Interviewer: The target is an acyl carrier protein from the Terrabacteria group: MKDRILNILKSMDDSVDYVSETKLIDDKVIDSLTLTALISELESEFNIEIDMDDIVPENFNSVDAMTELVERLQDEQ

The starting binder is this nanobody: EVQLVESGGGVVQPGGSLRLSCVASRITVSESILAWYRQTPGNQRDWLATIFPLDKTQYADSVKGRFTVSRDNAKNTVYLQMNSLRPEDTALYYCRDVLDNYWGQGTLVTVSS

The two are predicted to dock like this:
């Protein structure tokens, strides 16, 4: 699952070392436009719904956080 | 610093309409995730609607079909068009910059006959 998320991220911007980043949102490495597209790609790839309660920096600041979010949403839905 | 200023609140009869405005400074609304909330005394703020870059929108079930969020990039302003207003829509209405967690001071909407 983490590798599938990494592939989505690299398709959007291949210049970032996502594995080492823990402040992707906080440091604006991912801006709001990119985050909007990322949310759509994650919803489509994993057949989940990411709602307003889930759109917080804590869920998107690292690939590990995104992995945990996707796993939780797959279990709930 | 980021400032969000709501306006357009007032007193309206049930079934009426109002358009709220949220004027932003130090951020660009077309590149931001902005949301509308409302609050009644003694309660938490309730999410109503969100507008994303590229005009993606989301709405709470309680307002879907009655409220529309939109923006005017030239005026750096987000709107909430409220139609078919009900007494239970009476609240203080806020706009919010979702990711940076900035809030306006709110604009009061009163729906009463």
């Amino acid at each position: 699952m983490k590798d599938r998320i990494l592939n989505i991220l690299k398709s959007m911007d291949d210049s970032v070392d996502y594995v080492s980043e823990t402040k992707l949102i906080d440091d604006k490495v991912i801006d709001s436009l990119t985050l909007t597209a990322l949310i759509s790609e994650l919803e489509s790839e994993f057949n989940i719904e990411i709602d307003m309660d889930d759109i917080v920096p804590e869920n998107f600041n690292s690939v590990d956080a995104m992995t945990e979010l996707v796993e939780r949403l797959q279990d709930e839905q | 610093e980021v400032q969000l200023v709501e306006s357009g609140g007032g007193v309206v009869q049930p079934g009426g309409s109002l358009r709220l405005s949220c004027v932003a400074s130090r951020i660009t609304v077309s590149e931001s995730i902005l949301a509308w909330y409302r609050q009644t005394p003694g309660n938490q703020r309730d999410w109503l609607a969100t507008i994303f870059p590229l005009d993606k929108t989301q709405y709470a079930d309680s307002v879907k079909g009655r409220f529309t969020v939109s923006r005017d990039n030239a005026k750096n302003t987000v709107y909430l068009q409220m139609n078919s207003l009900r007494p239970e829509d009476t609240a203080l209405y806020y706009c919010r910059d979702v990711l940076d967690n900035y809030w306006g001071q709110g604009t009061l909407v009163t729906v009463s006959s």

Where do they meet?

Designer: Along a patch of target helices and loops. Numbering each chain sequentially, the binder's CDR1 residue Ile33 and CDR2 residues Pro53 and Leu54 cover target Ser32 and Leu33, while binder Phe52 meets target Thr36 and Ile55. Binder Trp47, Thr50 and Val98 surround target Met52. In CDR3, Leu99 rests against target Ile25 and Leu35, and Asp100 forms a salt bridge with target Lys28. All structures and outcomes here are computed, with no experiment behind them.

Interviewer: What happens with p.Glu31Leu and p.Lys56Arg together?

Designer: The mutant outperforms the start in silico and becomes the baseline. In CDR2, Lys56 only brushes the target, whereas Arg56 forms a salt bridge with target Glu43, perhaps helped by its longer reach. Leu31 in CDR1 grazes target Leu33 as well as Ser32, and binder Gln58 gains a hydrogen bond to the backbone of target Ile50. Neither mutation can take sole credit.

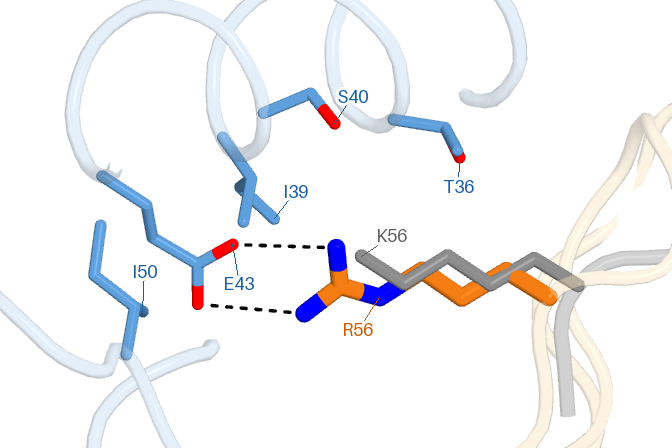
The p.Lys56Arg mutation, with the old side chain gray, the new one orange, and target Thr36, Ile39, Ser40, Glu43 and Ile50 blue. In every panel, a dashed line is a polar contact in that particular model; the text counts only contacts that most of the models share.

Interviewer: And p.Thr50Tyr with p.Leu99Arg?

Designer: It is far inferior by the score. Thr50 normally touches target Met52, and Leu99 target Ile25, Ser32 and Leu35, but the mutant cannot be placed reliably. A bulky ring may crowd the methionine, or a charge may suit the greasy patch poorly.

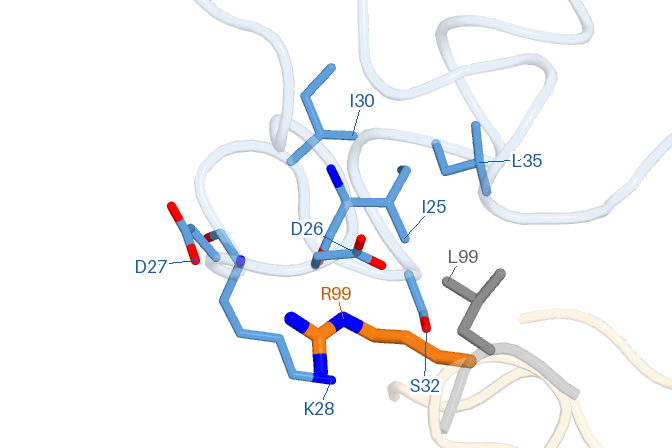
The p.Leu99Arg mutation, overlaid on the baseline pose, near target Ile25, Lys28, Ser32 and Leu35.

Interviewer: What about p.Leu31Thr?

Designer: That underperforms the baseline in silico. Both side chains only skim target Ser32 and Leu33, but binder Pro53 loses its packing against that serine. The larger, nonpolar leucine may help seat this edge of the interface.

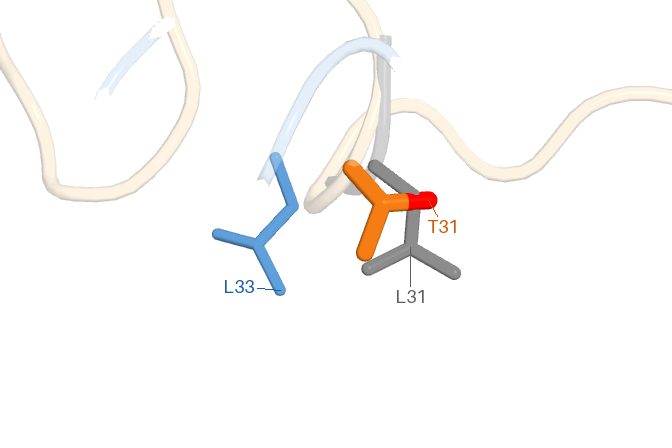
The p.Leu31Thr mutation beside target Leu33.

Interviewer: How does p.Pro53Val fare with p.Arg56Lys?

Designer: It underperforms heavily in silico. Valine still lies against target Ser32 and Leu33, while lysine trades the salt bridge with target Glu43 for a hydrogen bond to Ser40. Either that trade or an altered CDR2 shape could contribute.

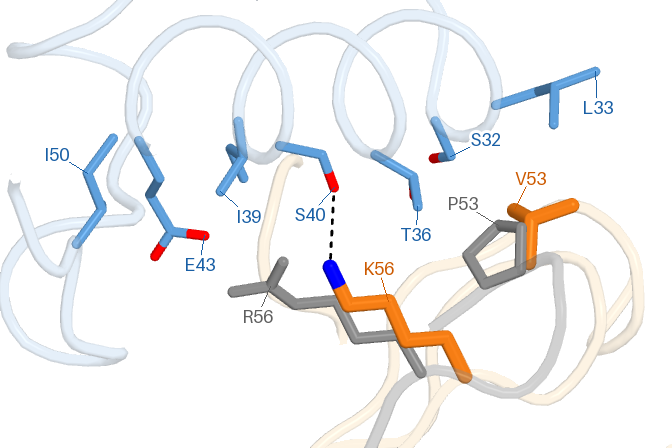
Mutations p.Pro53Val and p.Arg56Lys with target Ser32, Leu33, Ser40 and Glu43.

Interviewer: What does p.Thr50Asn do?

Designer: By the score, it is inferior. Asparagine keeps the contact with target Met52, but binder Gln58 loses its hydrogen bond to that residue's backbone. A longer, more polar amide may fit awkwardly beside the methionine.

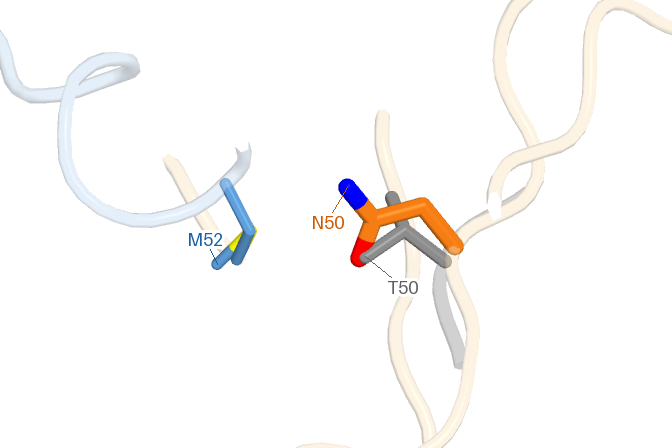
The p.Thr50Asn mutation next to target Met52.

Interviewer: And p.Pro53Ser?

Designer: This mutant is far inferior by the score. Proline sits against target Ser32 and Leu33, and with serine no dependable binding arrangement emerges. Proline's ring restricts the backbone and offers a nonpolar surface, so serine plausibly costs both loop shape and packing.

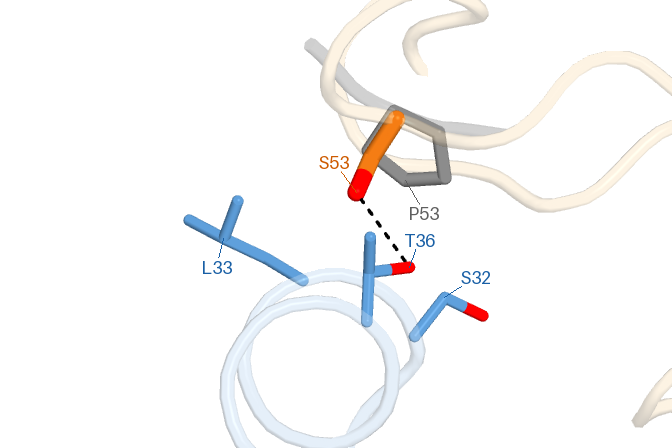
The p.Pro53Ser mutation with target Ser32, Leu33 and Thr36.

Interviewer: How about p.Arg56Ser?

Designer: It underperforms in silico. The salt bridge with target Glu43 disappears, leaving a glancing contact with target Thr36. Serine is uncharged and probably too short to span the gap to that helix.

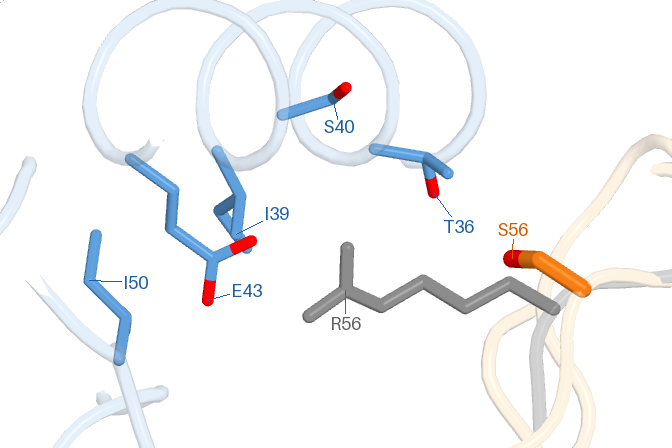
The p.Arg56Ser mutation facing target Thr36, Ser40 and Glu43.

Interviewer: What comes of p.Gln58Val, also in CDR2?

Designer: The result is inferior by the score. Glutamine hydrogen-bonds to the backbone of target Ile50 and Met52, whereas valine holds no lasting contact. Its short, branched side chain apparently offers nothing in exchange for those bonds.

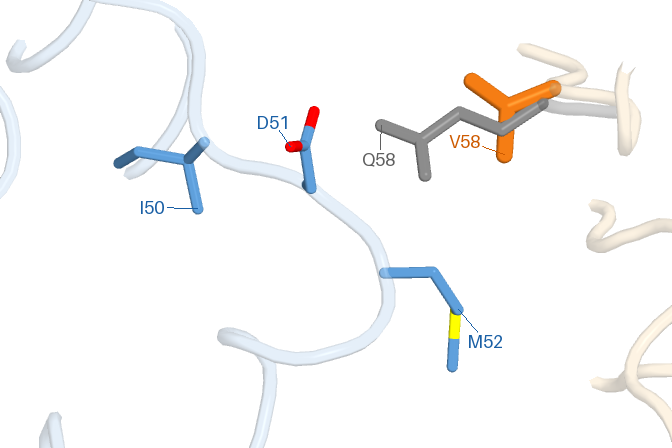
The p.Gln58Val mutation alongside target Ile50, Asp51 and Met52.

Interviewer: And p.Pro53Gln combined with p.Leu99Met?

Designer: In silico, the pair underperforms by a wide margin. The baseline's packing on target Ile25, Ser32, Leu33 and Leu35 gives way to an uncertain placement. Both replacements are more flexible, which may loosen the fit, but their effects cannot be separated.

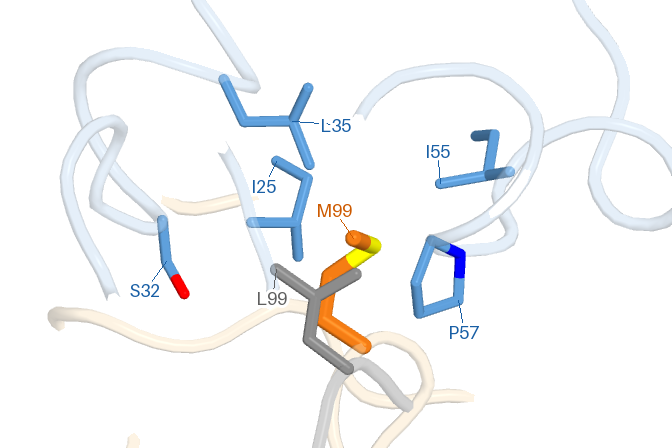
The p.Leu99Met mutation among target Ile25, Ser32, Leu35 and Pro57.

Interviewer: What does p.Gln58Leu give?

Designer: A mutant that is superior by the score, and a new baseline. Leucine gives up the backbone hydrogen bonds and lightly touches target Met52, while binder Arg56 gains a hydrogen bond to target Ser40. So glutamine's bonds are dispensable. Leucine may succeed by reaching farther toward the methionine than valine can.

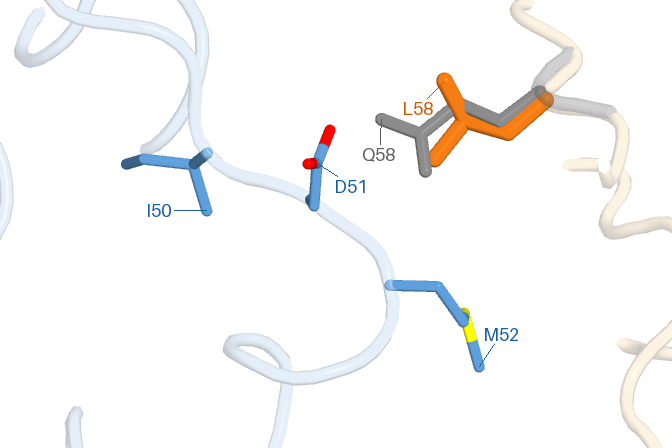
The p.Gln58Leu mutation alongside target Ile50, Asp51 and Met52.

Interviewer: How does p.Arg56His compare?

Designer: It underperforms the new baseline in silico. Arginine engages target Ser40 and Glu43, but histidine finds no stable partner. It is shorter and mostly neutral, which probably makes it a poor match for the glutamate.

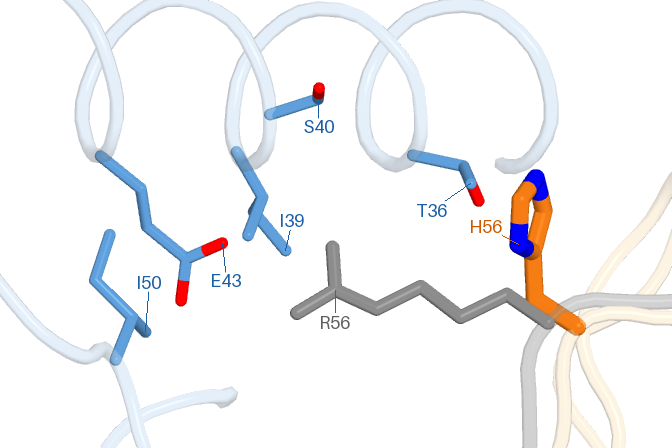
The p.Arg56His mutation facing target Thr36, Ser40 and Glu43.

Interviewer: And p.Thr50Ser with p.Arg56Lys?

Designer: They come out about level by the score, so the baseline stays. Serine preserves the packing on target Met52, while lysine loses arginine's polar bonds and merely grazes target Thr36 and Glu43. The salt bridge is therefore not essential here. A nearby positive charge may suffice, or serine may offset a loss.

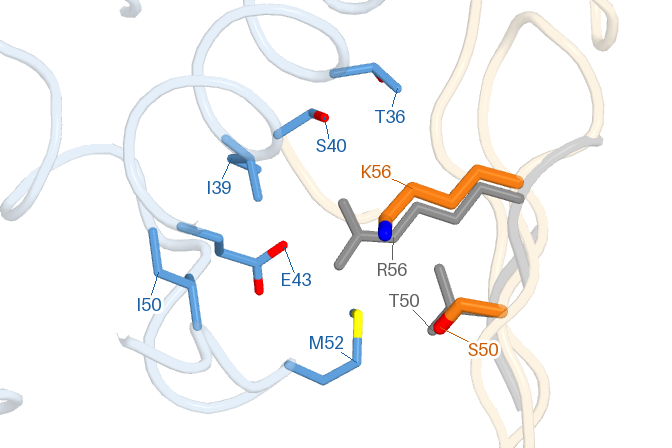
Mutations p.Arg56Lys and p.Thr50Ser with target Thr36, Ser40, Glu43 and Met52.

Interviewer: What about p.Ile33Asn in CDR1?

Designer: It greatly underperforms in silico. Isoleucine presses against target Ser32, and with asparagine the complex has no trustworthy pose. The two are similar in size, which suggests that nonpolar character or branching matters, even opposite a serine.

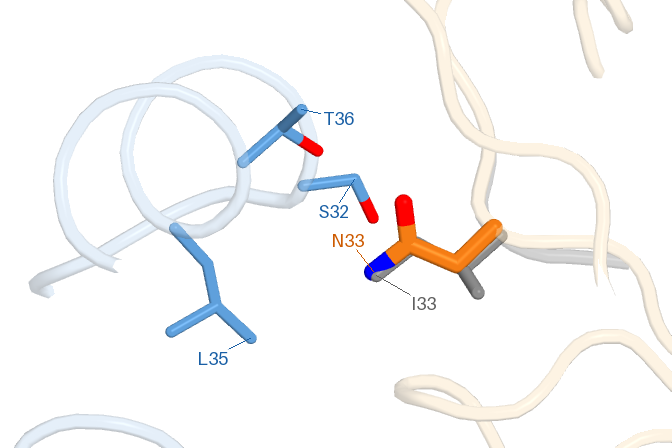
The p.Ile33Asn mutation near target Ser32, Leu35 and Thr36.

Interviewer: And p.Pro53Val on its own?

Designer: It is far inferior by the score. Valine retains the contacts with target Ser32 and Leu33, yet binder Leu99 loses its hold on that serine. Nonpolar contact alone seems insufficient, and I infer that proline's backbone geometry matters.

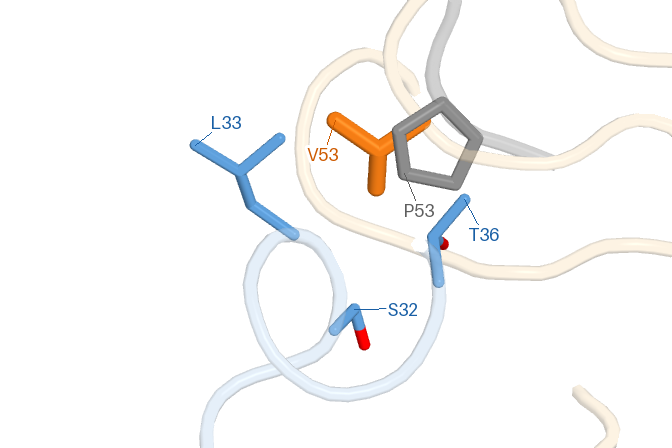
The p.Pro53Val mutation with target Ser32, Leu33 and Thr36.

Interviewer: How does p.Leu99Phe turn out?

Designer: The mutant underperforms sharply in silico. On the target, phenylalanine keeps Ile25 and Leu35, loses Ser32 and adds Ile55, Val56 and Pro57. Binder Leu58 also settles against target Met52. These contacts do not explain the drop, though they show that touching more residues need not help.

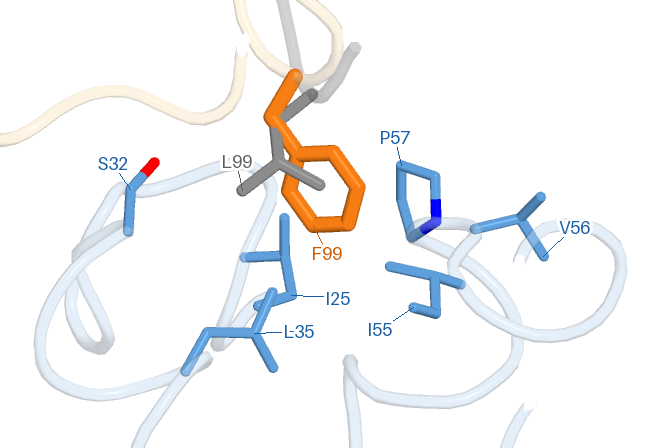
The p.Leu99Phe mutation among target Ile25, Leu35, Ile55, Val56 and Pro57.

Interviewer: What about p.Phe52Leu in CDR2?

Designer: It outperforms the baseline in silico and replaces it. Leucine keeps target Thr36 and lets go of target Ile55. Meanwhile, binder Leu58 closes onto target Met52, and binder Leu99 reaches target Pro57. Removing the rigid ring may let the surrounding side chains sit closer.

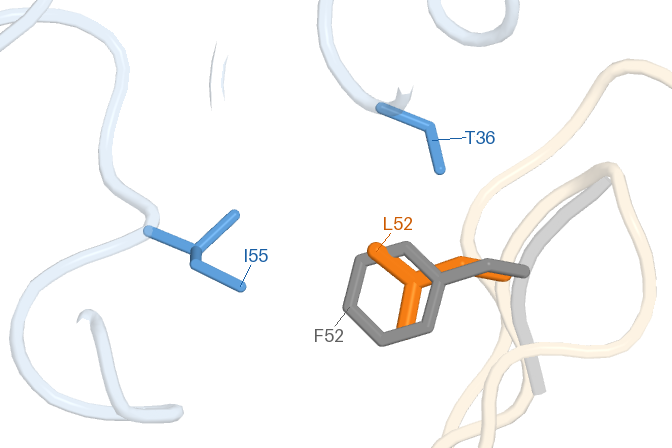
The p.Phe52Leu mutation beside target Thr36 and Ile55.

Interviewer: And p.Leu52Phe together with p.Asp100Ser?

Designer: By the score, that is far inferior. Phenylalanine regains target Ile55, but the packing just gained by binder Leu58 and Leu99 vanishes. Serine loses the salt bridge with target Lys28 and makes no consistent contact. The reversion undoes an improvement, so the loss cannot be assigned to the missing charge alone.

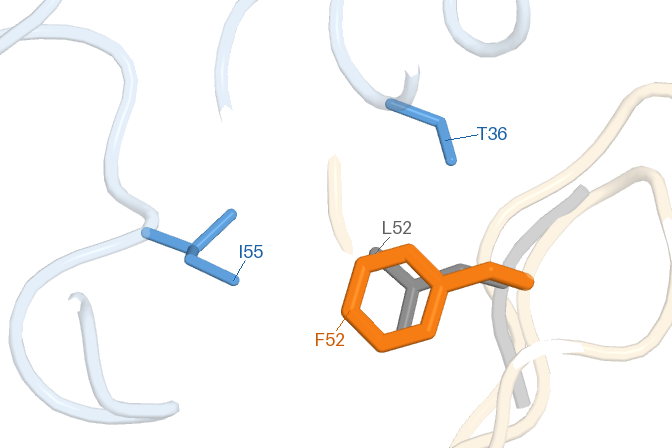
The p.Leu52Phe mutation beside target Thr36 and Ile55.

Interviewer: What happens with p.Ile33His and p.Pro53Asn?

Designer: They underperform severely in silico. Isoleucine and proline together cover target Ser32, Leu33 and Thr36, whereas the mutant's position is unresolved. Polar replacements probably disrupt this snug region, consistent with the single mutants at both positions.

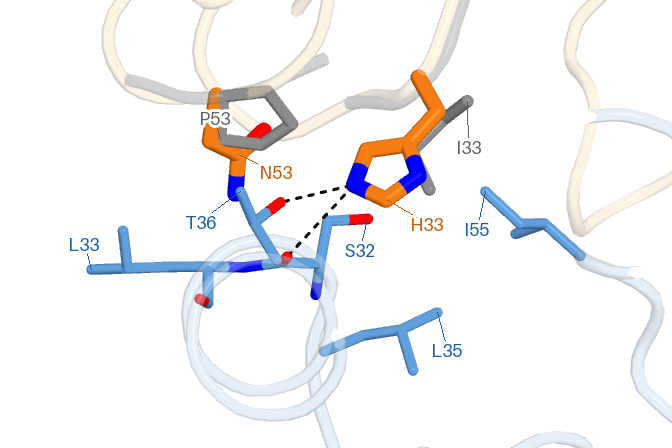
Mutations p.Ile33His and p.Pro53Asn near target Ser32, Leu33, Leu35 and Thr36.

Interviewer: Which design is best overall?

Designer: The one carrying p.Glu31Leu, p.Phe52Leu, p.Lys56Arg and p.Gln58Leu. It far outperforms the start in silico, and its interface is predicted with confidence. Its sequence is: EVQLVESGGGVVQPGGSLRLSCVASRITVSLSILAWYRQTPGNQRDWLATILPLDRTLYADSVKGRFTVSRDNAKNTVYLQMNSLRPEDTALYYCRDVLDNYWGQGTLVTVSS

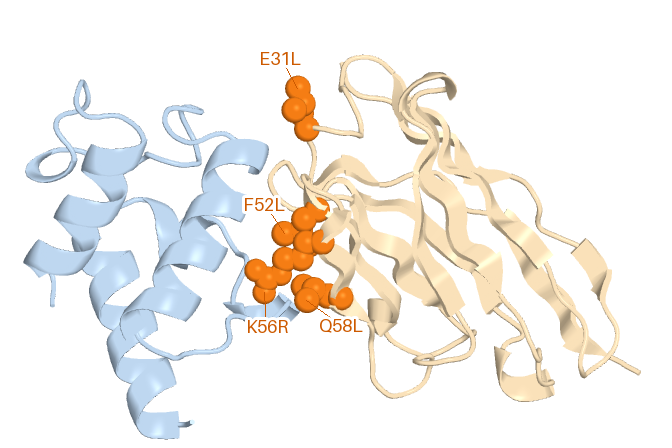
The whole final complex, with the target pale blue, the binder pale orange and the side chains that differ from the start as orange spheres.

Interviewer: So what does this target want from a binder?

Designer: The predictions favor a close nonpolar fit over target Ser32, Leu33 and Thr36, supplied by binder Leu31, Ile33, Leu52, Pro53 and Leu54. Pro53 and Ile33 look especially sensitive, and leucine is preferred to phenylalanine at binder position 52.

Around target Met52, they favor a small residue at binder position 50, threonine or possibly serine, and leucine at 58, alongside the unvaried Trp47 and Val98. Binder Leu99 suits the patch of target Ile25, Leu35 and Pro57. A long, positive side chain at binder position 56 complements target Glu43, and binder Asp100 pairs with target Lys28, although its contribution is never isolated.

On the binder, the predictions argue against replacing Pro53, putting threonine at 31 or polar residues at 33, using short or neutral side chains at 56, and adding bulk at 50 or 99.